Researcher: The target is the LWR-salt protein from Halolamina: MKAAYVFEAKFRVEAPGVAFDPNRFETTLRLFAPVPGVEPGAERIDWLFFRDRLWRGEIGDESSLRDAASDWLGVEVVSLSFSELRADEEYLDALKAEIDRDLSRFNAENVDEVLHQYLGSSIHAVDTEAV

The starting nanobody, numbered sequentially along its chain, is: QVQLVESGGGVVQPGRSLRLSCAASGFTFSNYNMGWYRQAPGKQRELVARIYPIAGKTNYADSVKGRFTISRDNSKNTMYLQMNSLKPEDTAVYYCAARDVGEFGDEYGYWGQGTQVTVSS

This is the structural model for those sequences.
């Protein structure tokens, strides 16, 4: 099973004595999500990346994640936005089951409501190869 | 498929220079972060130098800064490591590595087979 959080990054390219036109560009970044079944007591919370990072399909702490993206790309990222959770069906089933096991940890009446609170409508089911 | 092939390793005396090459195939070279890693016997593999595809930014381990220079030639799909003022502690197997910049937060996904560098009197 595979999943990735997909982001759009806008970045600026500059060099001393060189004028770029255009000097603003876009790229897609994929952050592969951890697979369910983390050992008891360790990294269990990392499985729920969206809980700490997203709200209604938007990045909560954009500046922190944007700085990480800048270091990763080696250029100044000027904006970072969440596009979608791209996942295969097996991963989505496992994610929903994990949320359902601890539904009382969320301020929501059901699993679909939890997913909507954090991811909005931005879930894209694909074949494993397309993640 | 991605293939990385190192060359240029050898045995040299302290204070001498070597130039490593990493020939790459099977990908769009300009979309990849490239790096050199080394592993001495009994030690963990460590980053030596990294070069980014966008704007050519470079990073070096403190232990090699000022002595080693990483570069890339996108027209030849080749990365280089110029190693000057070599010391015995530089003795290691040197690996080239590549990672797709679009796979955020991932470790290097592709590795060469390594080339031995030995610095001894």

Modeller: All structures and effects on binding here are computed predictions, not measurements.

Researcher: What happens to binding if we mutate the binder's aspartate 106 to tyrosine? Asp106, in CDR3, only grazes the target's Trp72.

Modeller: Predicted binding gets weaker, so the starting design remains the parent, the best so far on which each mutation is made. The variant can't be placed reliably on the target, perhaps because a bulky ring crowds this edge of the interface.

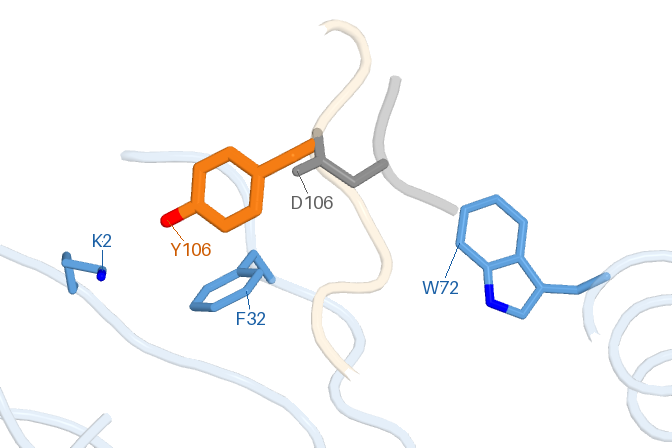
Aspartate 106 to tyrosine, overlaid on the parent's pose, with the old side chain gray, the new one orange, and target Lys2, Phe32 and Trp72 blue. Each close-up shows one of several predicted models, with close polar atoms joined by dashes; the discussion ignores those that don't recur across predictions.

Researcher: Does phenylalanine 104 to isoleucine disrupt association? This CDR3 ring lies against target Leu29, Leu65, Ala68, Ala69 and Trp72, and its backbone hydrogen-bonds to that of target Arg30.

Modeller: Yes, association is predicted to suffer, and the binder's placement becomes uncertain. Isoleucine is also hydrophobic, but probably can't fill the space between the target's strand and helix as the ring does.

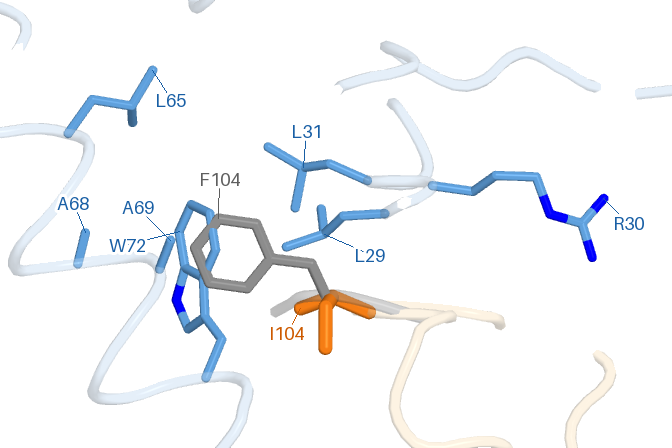
Phenylalanine 104 to isoleucine, with target Leu29, Arg30, Leu31, Leu65, Ala68, Ala69 and Trp72.

Researcher: Does valine 101 to proline tend to improve or spoil binding? Val101, in CDR3, touches target Leu73 and makes a backbone hydrogen bond to target Trp72.

Modeller: It tends to spoil it in the prediction, which gives no dependable arrangement. Proline lacks an amide hydrogen and restricts the backbone, either of which could disturb that bond.

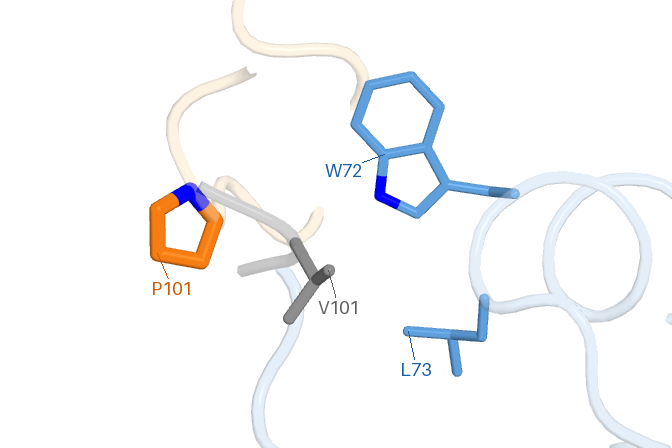
Valine 101 to proline, overlaid on the parent's pose beside target Trp72 and Leu73.

Researcher: Does the glutamate 103 to tyrosine variant bind better or worse than the parent? In CDR3, Glu103 forms a salt bridge with target Arg30 and rests against target Phe32.

Modeller: Worse; predicted binding drops. The new contacts are uncertain, but a neutral tyrosine can't keep the salt bridge, which is the likely cost.

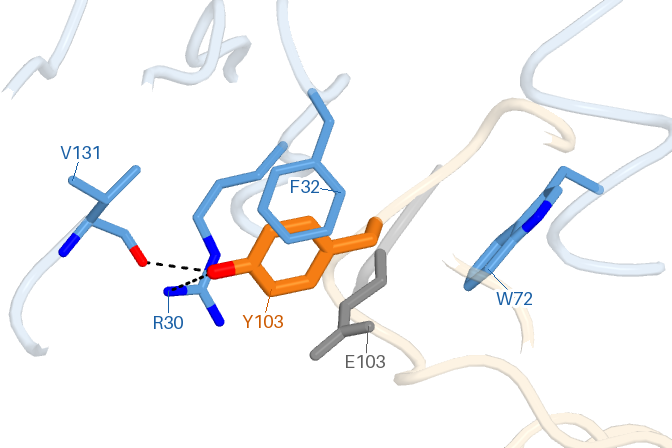
Glutamate 103 to tyrosine, with target Arg30, Phe32, Trp72 and Val131.

Researcher: What does isoleucine 54 to lysine do to the strength of the complex? This CDR2 residue sits against target Phe11 and Val75.

Modeller: It is predicted to weaken it greatly, leaving no trustworthy pose. Pressing a charge against that hydrophobic patch would probably strip away its water with nothing in return.

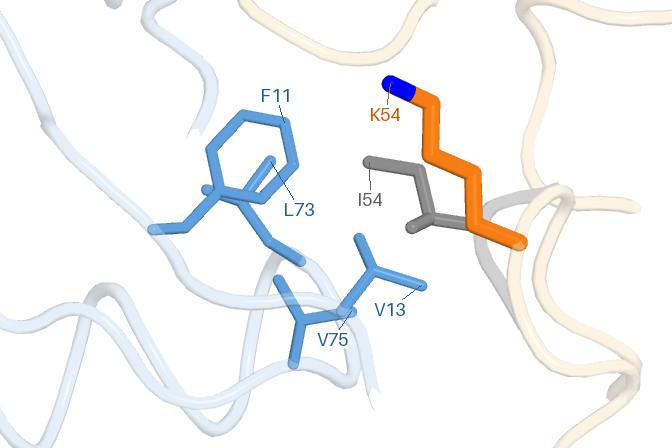
Isoleucine 54 to lysine, overlaid on the parent's pose near target Phe11, Val13, Leu73 and Val75.

Researcher: What happens if we go with tyrosine 52 to isoleucine? Tyr52, in CDR2, hydrogen-bonds to the backbone of target Asp71 and lies along target Trp72, Leu73 and Gly74.

Modeller: Modelled binding gets weaker, and the pose is unreliable. Isoleucine has neither the hydroxyl nor the flat ring, so it presumably fits this helix end less well.

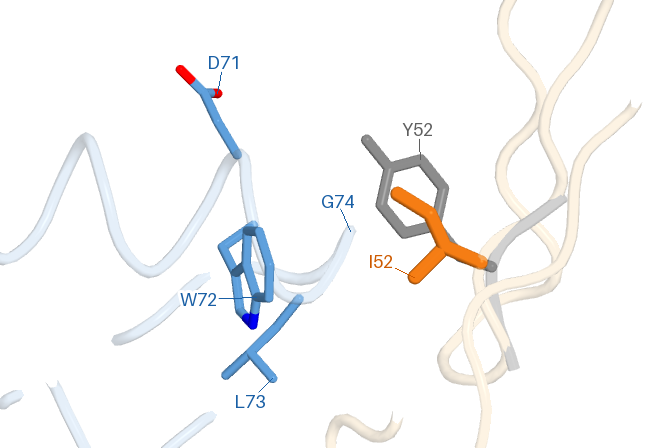
Tyrosine 52 to isoleucine, overlaid on the parent's pose with target Asp71, Trp72, Leu73 and Gly74.

Researcher: Does glycine 102 to histidine disrupt association? This CDR3 glycine pairs with target Arg30 through a backbone-to-backbone hydrogen bond.

Modeller: No, association is predicted to improve, and this becomes the parent. His102 keeps the backbone bond and adds a hydrogen bond to target Thr27. That extra polar link to the strand likely explains the gain.

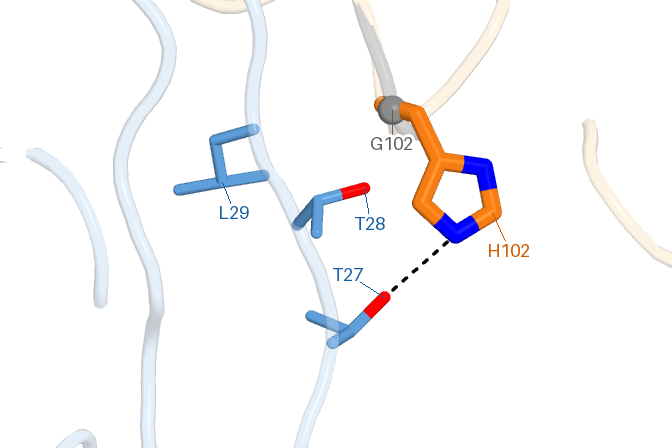
Glycine 102 to histidine, with target Thr27, Thr28 and Leu29.

Researcher: Would mutating that histidine 102 to methionine improve or spoil binding, given its bonds to target Thr27 and Arg30?

Modeller: It is expected to spoil it, so His102 stays. Methionine keeps the backbone bond and touches Thr27 but makes no hydrogen bond to it, suggesting that the threonine prefers a polar partner.

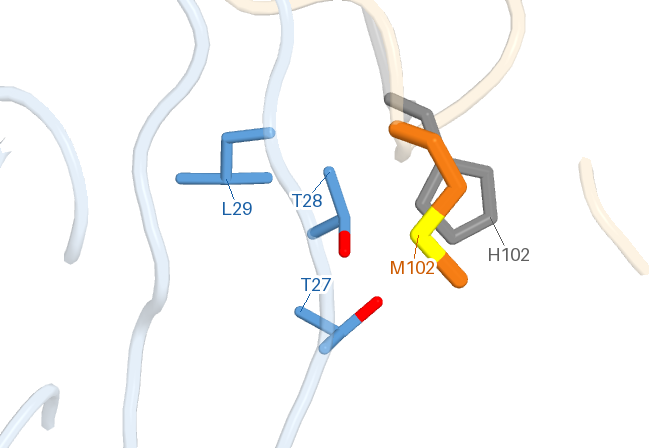
Histidine 102 to methionine, with target Thr27, Thr28 and Leu29.

Researcher: Is tyrosine 52 to glycine better or worse than the parent? Tyr52 still spans target Asp71 through Gly74.

Modeller: Far worse; computed binding drops sharply, with no reliable placement. Glycine removes the whole side chain and may loosen CDR2. Together with the isoleucine round, this suggests the tyrosine is an anchor, though neither round separates ring from hydroxyl.

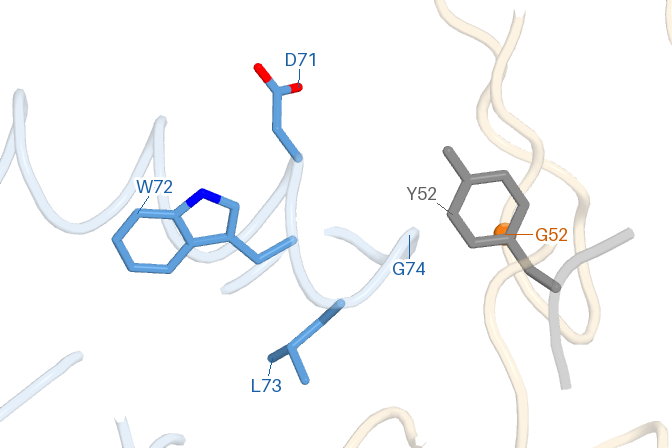
Tyrosine 52 to glycine, with target Asp71, Trp72, Leu73 and Gly74.

Researcher: What does asparagine 31 to aspartate do to the complex? This CDR1 residue has no consistent contact with the target.

Modeller: Nothing notable is predicted, and the parent keeps Asn31. Aspartate finds no steady partner either, which is probably why the added charge matters little.

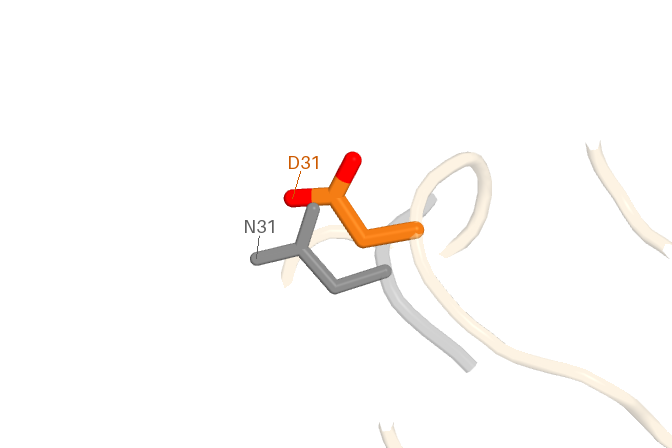
Asparagine 31 to aspartate, with no target residue close enough to draw.

Researcher: What happens to binding with aspartate 106 to glycine? In the current parent, Asp106 just brushes target Phe32 and Trp72.

Modeller: Predicted binding improves, and the mutation is carried forward. Gly106 only skims Trp72, but the binder's Phe104 regains a contact with target Leu29 that the parent lacked. Since tyrosine here fares poorly, a small, flexible residue may help CDR3 settle.

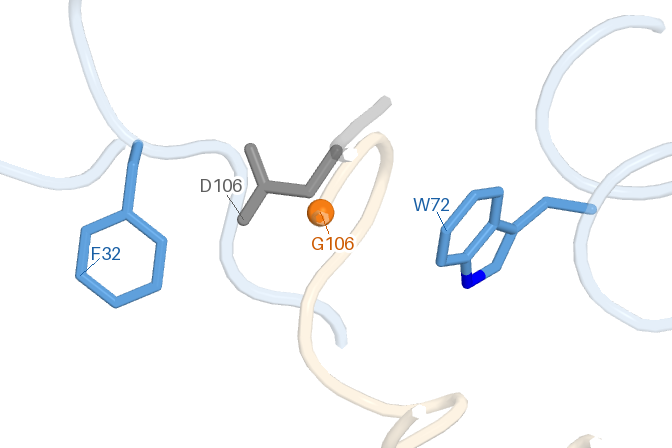
Aspartate 106 to glycine, with target Phe32 and Trp72.

Researcher: Does arginine 99 to methionine disrupt association? Arg99, in CDR3, leans against target Trp72.

Modeller: Yes, modelled association is weaker. Methionine still touches Trp72, but the binder's Phe104 loses contact with target Leu31. Arginine's flat, charged guanidinium group may suit the tryptophan ring better, or help support the loop.

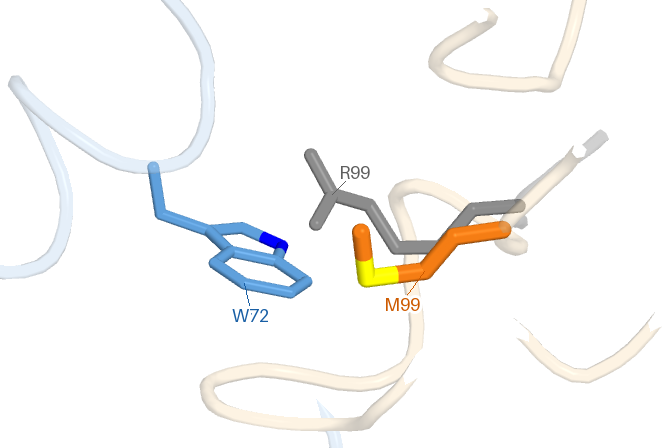
Arginine 99 to methionine, with target Trp72.

Researcher: Does valine 101 to tyrosine tend to improve or spoil binding? The valine still touches target Leu73 and bonds through its backbone to target Trp72.

Modeller: It tends to improve it in the prediction, giving a new parent. Tyr101 keeps both interactions and also reaches target Thr27. The larger ring probably helps by bridging helix and strand without proline's backbone restrictions.

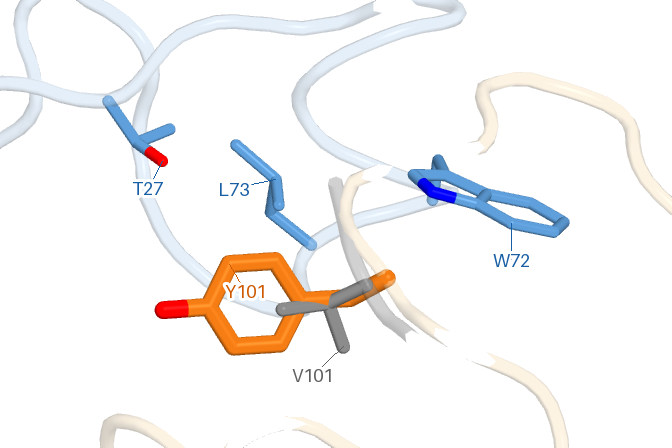
Valine 101 to tyrosine, with target Thr27, Trp72 and Leu73.

Researcher: Does glutamate 103 to aspartate bind better or worse than the parent? Glu103 still has its salt bridge to target Arg30 and its contact with target Phe32.

Modeller: Neither; predicted binding is about the same, so Glu103 stays. Aspartate keeps both interactions, and the binder's Phe104 loses target Leu31 at no evident cost. Set beside the tyrosine round, this suggests charge matters more here than length.

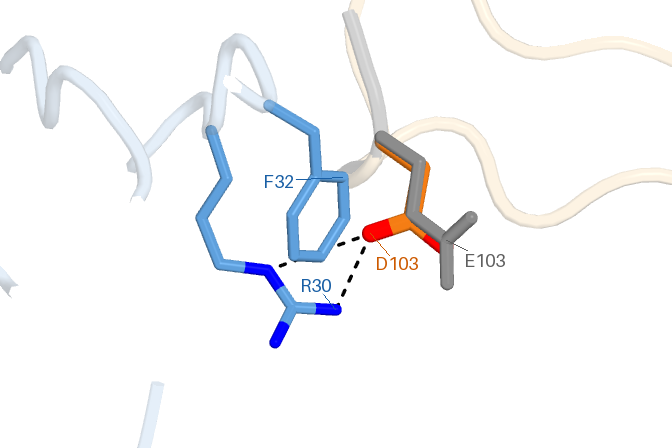
Glutamate 103 to aspartate, with target Arg30 and Phe32.

Researcher: What does arginine 99 to lysine do to the strength of the complex? The arginine's partner is still target Trp72.

Modeller: It weakens the modelled complex. Lysine maintains that contact, but the binder's Tyr101 loses target Thr27 and its Phe104 loses target Leu31. Positive charge alone seems insufficient. With methionine also worse, arginine's shape or hydrogen bonding may be what holds the loop in place.

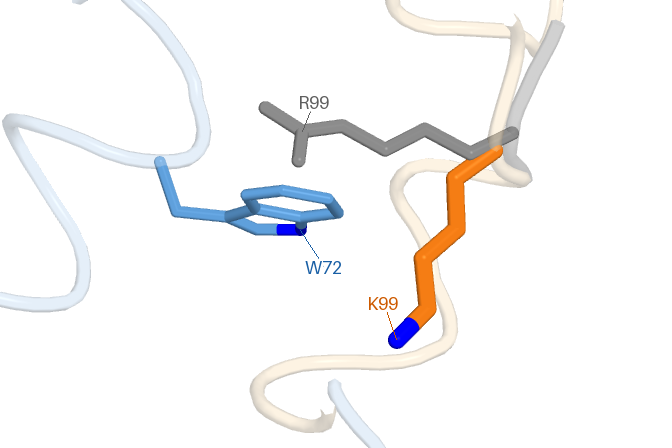
Arginine 99 to lysine, with target Trp72.

Researcher: What happens if we go with asparagine 33 to valine? Asn33, in CDR1, hydrogen-bonds to the backbone of target Trp72.

Modeller: Predicted binding improves, and this becomes the parent. Yet Val33 makes no consistent target contact, and the binder's Tyr52 no longer lies against Trp72. The contacts don't explain this gain.

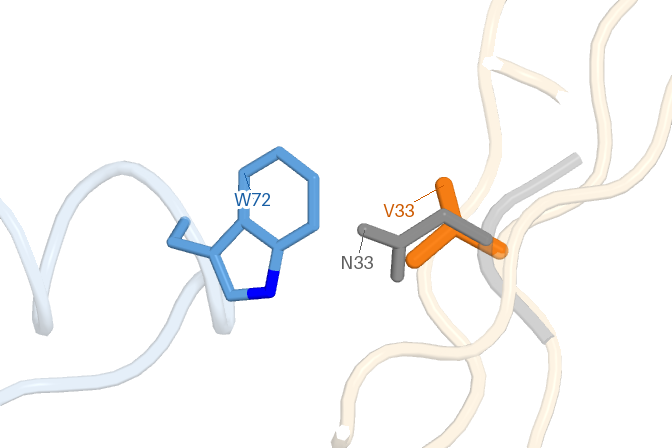
Asparagine 33 to valine, with target Trp72.

Researcher: Which design ranks best overall?

Modeller: The one combining asparagine 33 to valine, valine 101 to tyrosine, glycine 102 to histidine and aspartate 106 to glycine. Its interface is confidently modelled, and it is predicted to bind far better than the start: QVQLVESGGGVVQPGRSLRLSCAASGFTFSNYVMGWYRQAPGKQRELVARIYPIAGKTNYADSVKGRFTISRDNSKNTMYLQMNSLKPEDTAVYYCAARDYHEFGGEYGYWGQGTQVTVSS

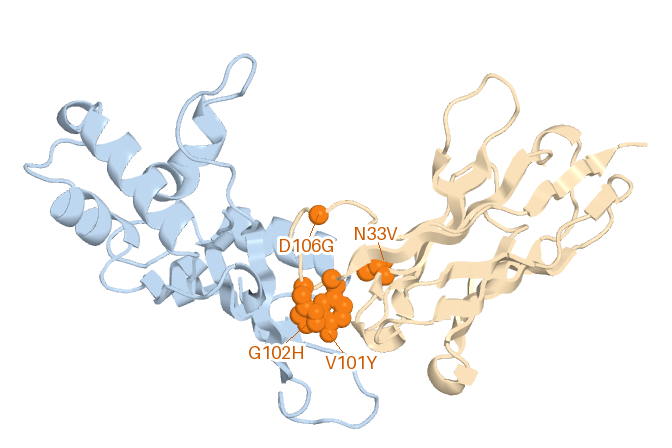
The final complex, with the target pale blue, the binder pale orange, and side chains that differ from the start as orange spheres.

Researcher: What does this target want from a binder?

Modeller: The predictions favor a CDR3 that pairs its backbone with the target's strand at Arg30 while covering the neighboring helix. On the binder, that means phenylalanine at 104 for the hydrophobic surface between them, either acidic residue at 103 for target Arg30, and histidine at 102 to hydrogen-bond with target Thr27. Tyrosine at 101 spans target Thr27 and Leu73, and arginine at 99 meets target Trp72.

In CDR2, they favor tyrosine at 52 against the helix end and a hydrophobic residue at 54 for target Phe11 and Val75. The binder's Lys57 touches target Gly74, but no round tests it. Glycine at 106 and valine at 33 are favored despite little direct contact.

They argue against lysine at 54 and glycine at 52 most strongly, and also against isoleucine at 52 or 104, methionine or lysine at 99, proline at 101, methionine in place of histidine at 102, and tyrosine at 103 or 106.